Designing a nanobody against a metallo-beta-lactamase domain-containing protein

The target is a metallo-beta-lactamase domain-containing protein from unclassified Acidobacteriota.

Target sequence: MRLIPIPAAHTDGDTLIHFTRADAIMAGDFYRSTEYPNIDRNNGGSLKGMIDGLNAVIQLAGPATKIIPGHGDSADRTAVAAHRDMIVALRDKVAPLVRQGKTQEEVVAAKLTNEFDSKVTGATAMTGDRFVGQVYAELK

Starting nanobody, numbered sequentially along the chain: QVQLVESGGGLVQPRGSLRLSCAASGFTSSILAMSWYRQAPGKEREMVSTIVFEIDRTNYSDSVKGRFTISRDNAKNTVYLHMNSLKPEDTAVYYCNALSEGEYPWGQGTQVTVSS

Predicted complex (target, then binder):
Amino acid sequence: MRLIPIPAAHTDGDTLIHFTRADAIMAGDFYRSTEYPNIDRNNGGSLKGMIDGLNAVIQLAGPATKIIPGHGDSADRTAVAAHRDMIVALRDKVAPLVRQGKTQEEVVAAKLTNEFDSKVTGATAMTGDRFVGQVYAELK
Amino acid sequence: QVQLVESGGGLVQPRGSLRLSCAASGFTSSILAMSWYRQAPGKEREMVSTIVFEIDRTNYSDSVKGRFTISRDNAKNTVYLHMNSLKPEDTAVYYCNALSEGEYPWGQGTQVTVSS
């Protein structure tokens, strides 16, 4: 069992746990397999740290590794990679709107998460809008 | 300060071979994994290969499986990417990345060009 700190992901104290013999990774709250992600910026979480944590999971996992999220059902490496890719895509859609001087309200109103709703188990407008707002706050 | 230095890039003919190296230095904790990524012009950076040190697990993207081999030299904190049967679509900047406790550094990259 190996404890791997992931600074400033969901919060500033996130840790993943790698069970090398059982071939499992406990990812904690920087990875959810249900709903849109939550970055707790008030407690030191960040978008960069969340992406770094997801990348660490993807690098450590093999094809059969069981990945246990902070919320939702267990997943495999392919699902974590798709989740990370969605987050990167949302970042890349928010970034130009920030550079254009759009407000947070304008960016959230663009509903950038709509194209992902069919792929996010338990997707809601509330968690999608929350996450886009958190991405905006980091990039501004 | 932690550093990753890539080397071994260059211009090569199709079906040729190259060996890339990535030397790691300045780490205060154990390196857990090292990876090669690549980025072609106009494309997103993509993972090519990873080696997980404790269990000696290697992973490859489907596009390179069977042609590329990742290996390491434990004594030198160095990983290699042996690239065989090179194709024009392998043309990219190749980046090294390391996972250690709380750090996720990148190298500056080395250009690989496979002539058409």

All structures and outcomes here are computer predictions, with nothing measured in a lab.

What does L32F/F53I do to the starting binder?

Result: Predicted affinity rises, and this design becomes the reference, the base for further replacements. In CDR1, Phe32 lies against target Arg2 and Ile4 as leucine did, perhaps covering that strand more fully. Position 53 in CDR2 has no stable contact either way, but neither replacement can be credited alone.

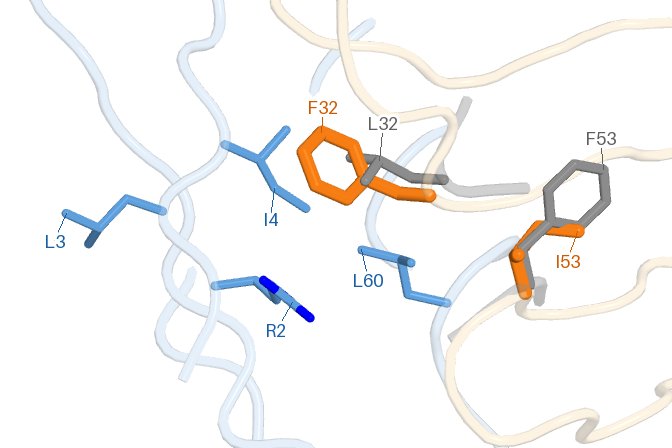
L32F/F53I near target Arg2 and Ile4, with old side chains gray, new ones orange and target residues blue. Throughout, dashed lines are the polar contacts of just the one model drawn; the description keeps to bonds found in a majority of the models.

How does T50S/Y104R fare?

Result: The pair is predicted to weaken binding greatly, so the reference stays. Binder Thr50 in CDR2 touches target Gln59, while Tyr104 in CDR3 contacts target Asn55 and hydrogen-bonds to Gln59. The variant cannot be placed reliably; losing a methyl group and an aromatic ring may loosen packing on this helix.

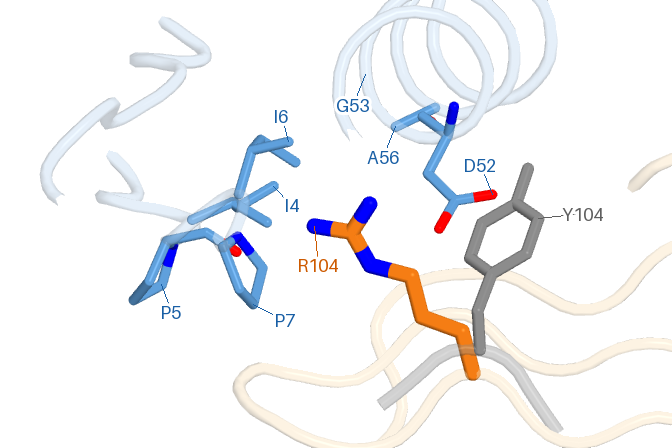
Y104R, overlaid on the earlier pose, near target Pro5, Asp52 and Ala56.

What follows from E101A in CDR3?

Result: It is predicted to be beneficial and joins the reference. Alanine keeps glutamate's contact with target Pro5, and binder Gly102 gains a backbone-to-backbone hydrogen bond to that proline. A small, uncharged side chain may let the loop settle more closely.

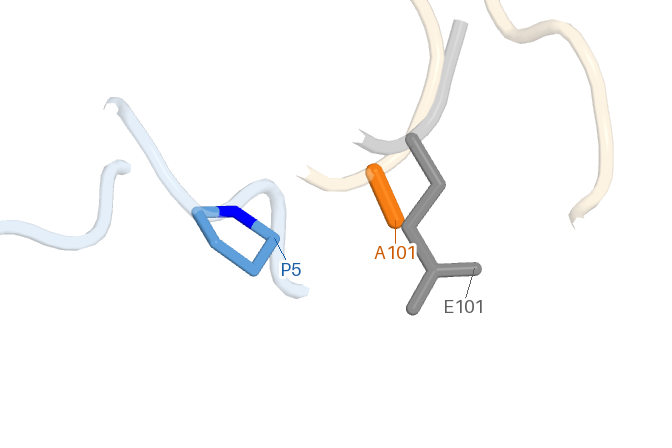
E101A beside target Pro5.

What about G102I, one position along?

Result: Predicted affinity falls, and glycine stays. Ile102 loses the backbone bond to target Pro5, and binder Leu99 loses contact with target Ile4. The loop may need a shape that glycine adopts more easily than branched isoleucine.

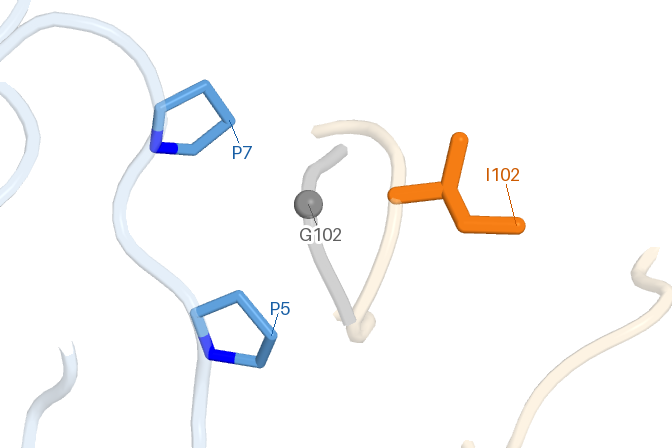
G102I near target Pro5 and Pro7.

How does S100A/Y104F in CDR3 compare?

Result: This design is predicted to strengthen binding and becomes the reference. Phe104 gives up tyrosine's hydrogen bond to target Gln59 but keeps packing against Asp52, Asn55 and Gln59 and adds Ala56, suggesting that the ring matters more than the hydroxyl. Binder position 100 now grazes target Pro5 instead of Ile4. Binder Glu54 also gains contact with target Thr20, while binder Ala101 leaves Pro5. The two replacements' contributions cannot be separated.

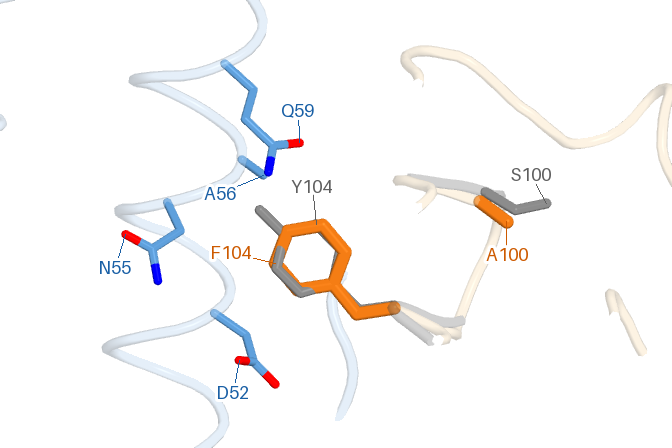
S100A/Y104F with target Asp52, Asn55, Ala56 and Gln59.

What happens with L99Y/G102H in the same loop?

Result: Predicted affinity falls sharply, and the design is dropped. In the reference, binder Leu99 sits against nonpolar target Ile4, Ala56 and Leu60, and Gly102 bonds to target Pro5. No dependable arrangement emerges for the variant, so crowding by the two rings is only a plausible explanation.

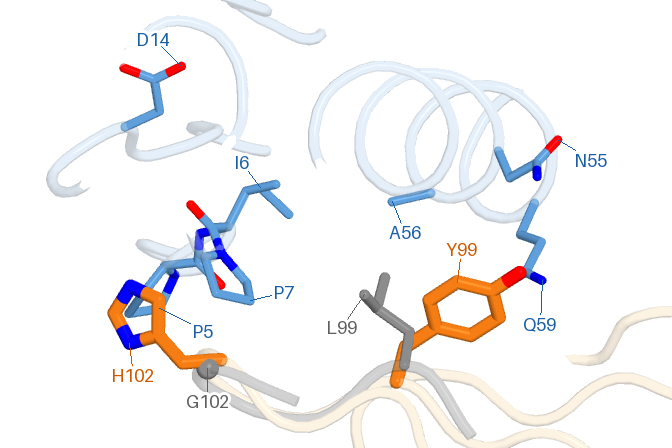
L99Y/G102H, overlaid on the earlier pose, near target Pro5, Ala56 and Gln59.

What is the effect of E54D/T58K in CDR2?

Result: The pair is predicted to be neutral and is not carried forward. The shorter Asp54 retains the salt bridge to target Arg2 but no longer reaches Thr20, suggesting that charge matters more than length here. Binder position 58 makes no lasting contact as either residue.

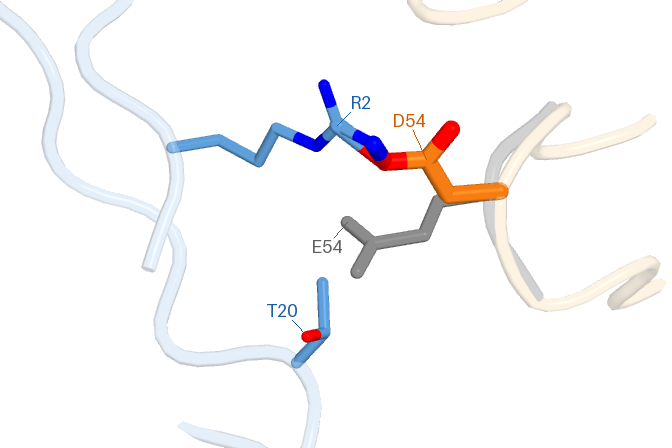
E54D with target Arg2 and Thr20.

How does CDR3 respond to L99N/F104L?

Result: The replacements are predicted to be strongly deleterious, and the reference stands. The variant's position on the target is uncertain. Asparagine would bring a polar amide to the nonpolar patch of target Ile4, Ala56 and Leu60, while leucine may cover less of the target helix than the Phe104 ring does.

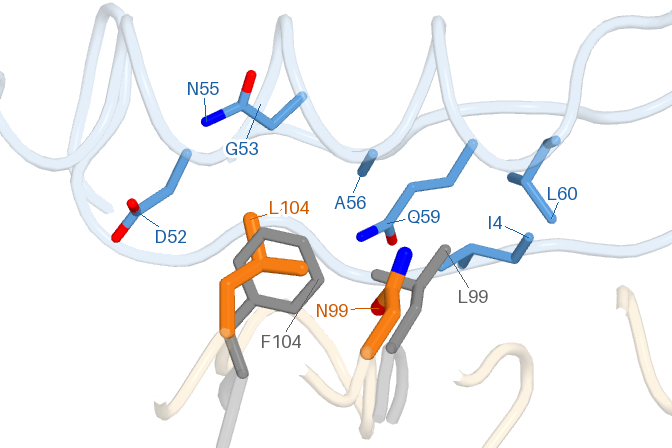
L99N/F104L with target Ile4, Asn55, Ala56 and Leu60.

What does A33S in CDR1 do?

Result: Predicted affinity is about unchanged, so alanine stays. Ala33 only brushes target Gln59 and Leu60, whereas serine hydrogen-bonds to Gln59. Meanwhile, binder Arg57 loses its hydrogen bond to target Thr65, which may offset the gain.

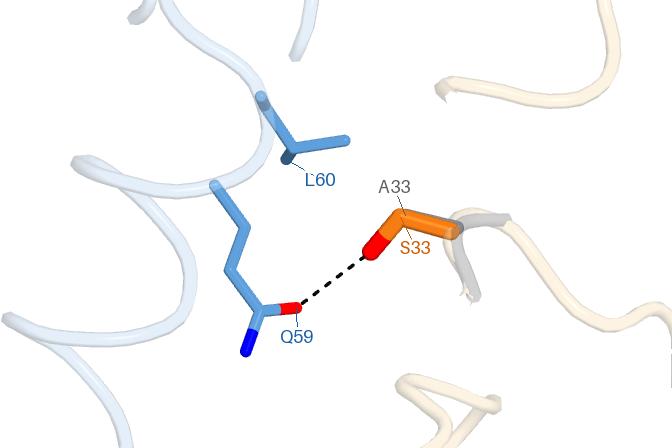
A33S beside target Gln59 and Leu60.

How does E54P/N59L in CDR2 turn out?

Result: It is predicted to weaken binding severely and is discarded. No trustworthy placement is found, but proline cannot form Glu54's salt bridge with target Arg2, and leucine lacks the amide with which binder Asn59 can bond to the backbone of target Gln59 and Ala61. Either loss could matter.

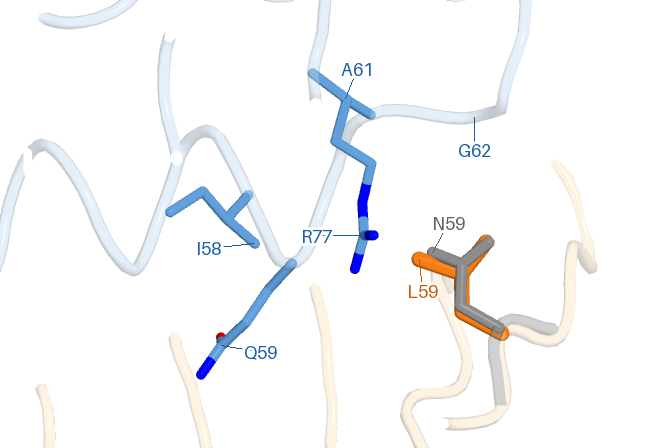
N59L, overlaid on the earlier pose, near target Gln59 and Ala61.

What comes of T50L/R57N, also in CDR2?

Result: Predicted affinity falls steeply, leaving the reference in place. Binder Arg57 forms a salt bridge with target Asp23, hydrogen-bonds to Thr65 and the Leu60 backbone, and rests against Gly62. Short, neutral asparagine probably cannot do the same, and Leu50 may crowd target Gln59, though the variant's geometry is too uncertain to tell.

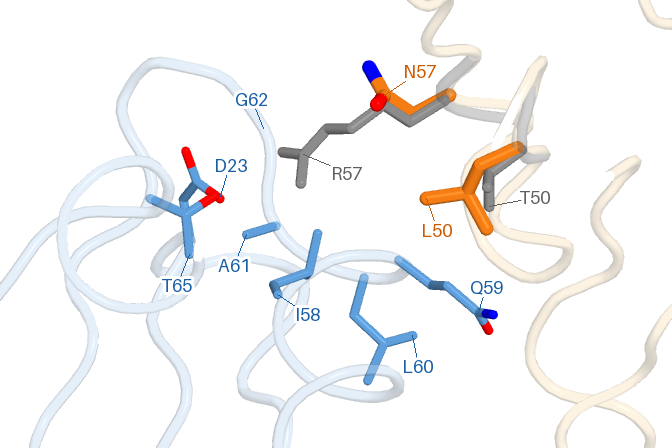
T50L/R57N, overlaid on the earlier pose, near target Asp23, Gln59 and Thr65.

Where does I55N/N59A lead?

Result: This CDR2 pair is predicted to be highly deleterious and is set aside. The design has no convincing modelled fit. Binder Ile55's nonpolar contact with target Thr20 may suffer, and alanine has no side-chain group to replace binder Asn59's hydrogen bonds to the target backbone.

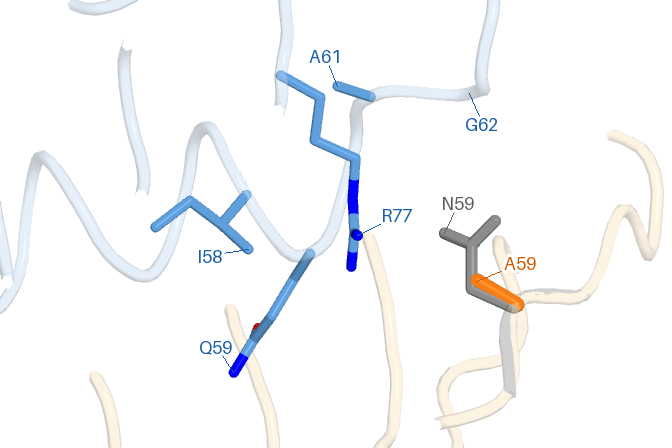
N59A, overlaid on the earlier pose, near target Gln59 and Ala61.

How does T50H/R57N compare with the reference?

Result: Predicted affinity falls a long way, and neither replacement is kept. His50 still touches target Gln59, but Asn57 holds none of arginine's contacts. Binder Glu54 also leaves target Thr20, and binder Asn59 loses its bond to the target Gln59 backbone, although binder Ile53 gains a backbone hydrogen bond to target Arg2. Losing Arg57 is a likely cause, but R57N is never tested alone.

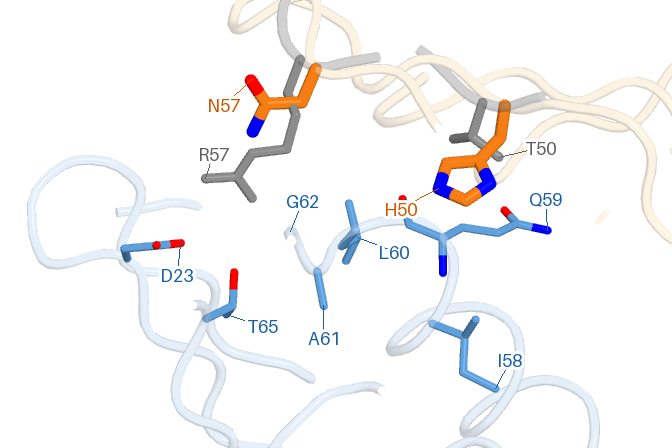
T50H/R57N with target Asp23, Gln59, Leu60 and Thr65.

What does S35L/L99V, spanning CDR1 and CDR3, bring?

Result: The design is predicted to weaken binding and is not adopted. The binder docks differently: position 35 moves from grazing target Gln59 to contacting Ile68, and position 99 trades target Ile4, Ala56 and Leu60 for Phe19. Valine may be too short for the original patch, but the shift obscures each replacement's role.

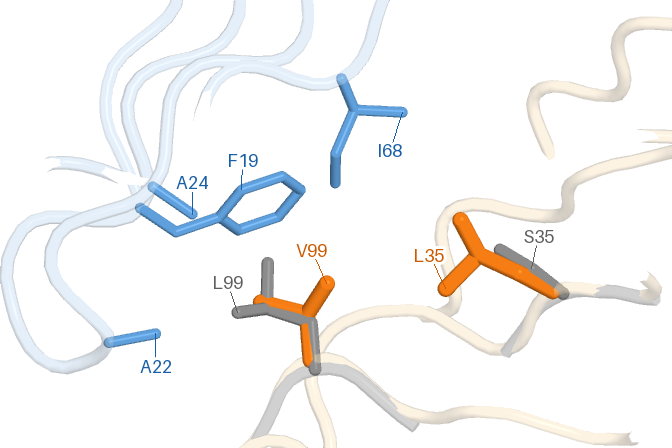
S35L/L99V near target Phe19 and Ile68, with the old binder overlaid on the new pose.

What happens when CDR2 carries E54F/R57P?

Result: A large fall in predicted affinity leaves the reference unchanged. The variant cannot be positioned with confidence. Both replacements remove charges, so the likely cost is the salt bridges to target Arg2 and Asp23; proline may also distort the loop.

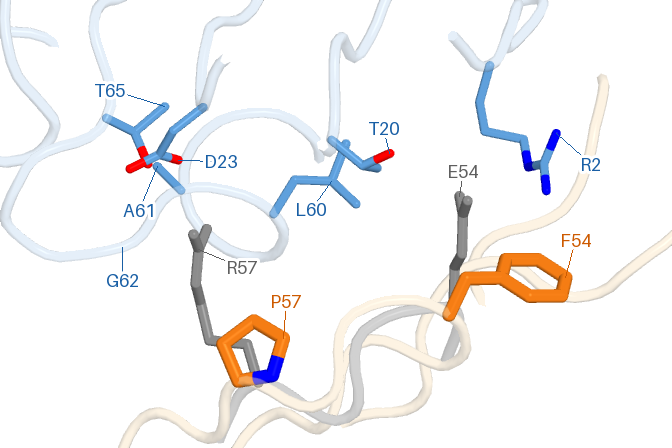
E54F/R57P, overlaid on the earlier pose, near target Arg2 and Asp23.

How does L99M/A100M in CDR3 fare?

Result: It is predicted to weaken binding greatly and is rejected. Met99 keeps target Ala56 and Leu60 but exchanges Ile4 for Gln59, and position 100 skims target Ile4 instead of Pro5. Binder Phe104 loses target Asp52, Asn55 and Gln59, suggesting that the longer side chains displace its ring.

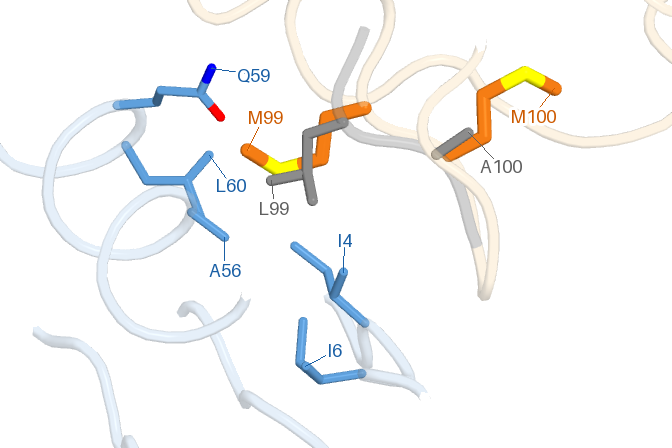
L99M/A100M with target Ile4, Ala56, Gln59 and Leu60.

The best design overall carries L32F/F53I/S100A/E101A/Y104F. Its predicted affinity is far above that of the start, and its interface is modelled with moderate confidence.

Final sequence: QVQLVESGGGLVQPRGSLRLSCAASGFTSSIFAMSWYRQAPGKEREMVSTIVIEIDRTNYSDSVKGRFTISRDNAKNTVYLHMNSLKPEDTAVYYCNALAAGEFPWGQGTQVTVSS

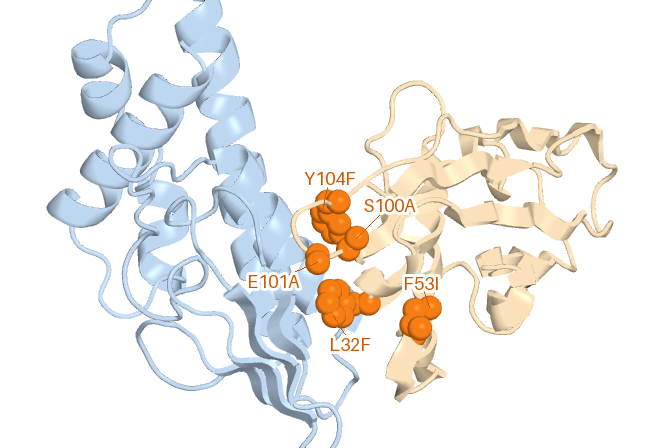
The final complex, with the target pale blue, the binder pale orange and side chains that differ from the start as orange spheres.

For this target, the predictions favor nonpolar packing from CDR1 and CDR3: Phe32 against target Arg2 and Ile4, Leu99 on target Ile4, Ala56 and Leu60, and Phe104 along the target helix from Asp52 to Gln59. Small residues suit binder positions 100 to 102, with glycine at 102 bonding to target Pro5.

In CDR2, they favor an acidic residue at 54 facing target Arg2, Arg57 facing target Asp23, Asn59 bonding to the target backbone, and Val52 and Ile55 against target Leu60 and Thr20, respectively. Binder Tyr37, Thr50 and Asn97 surround target Gln59. The predictions argue against removing the salt bridges or the binder's Asn59 amide, replacing Leu99, or adding bulk at binder positions 100 and 102, though most of this evidence comes from paired replacements.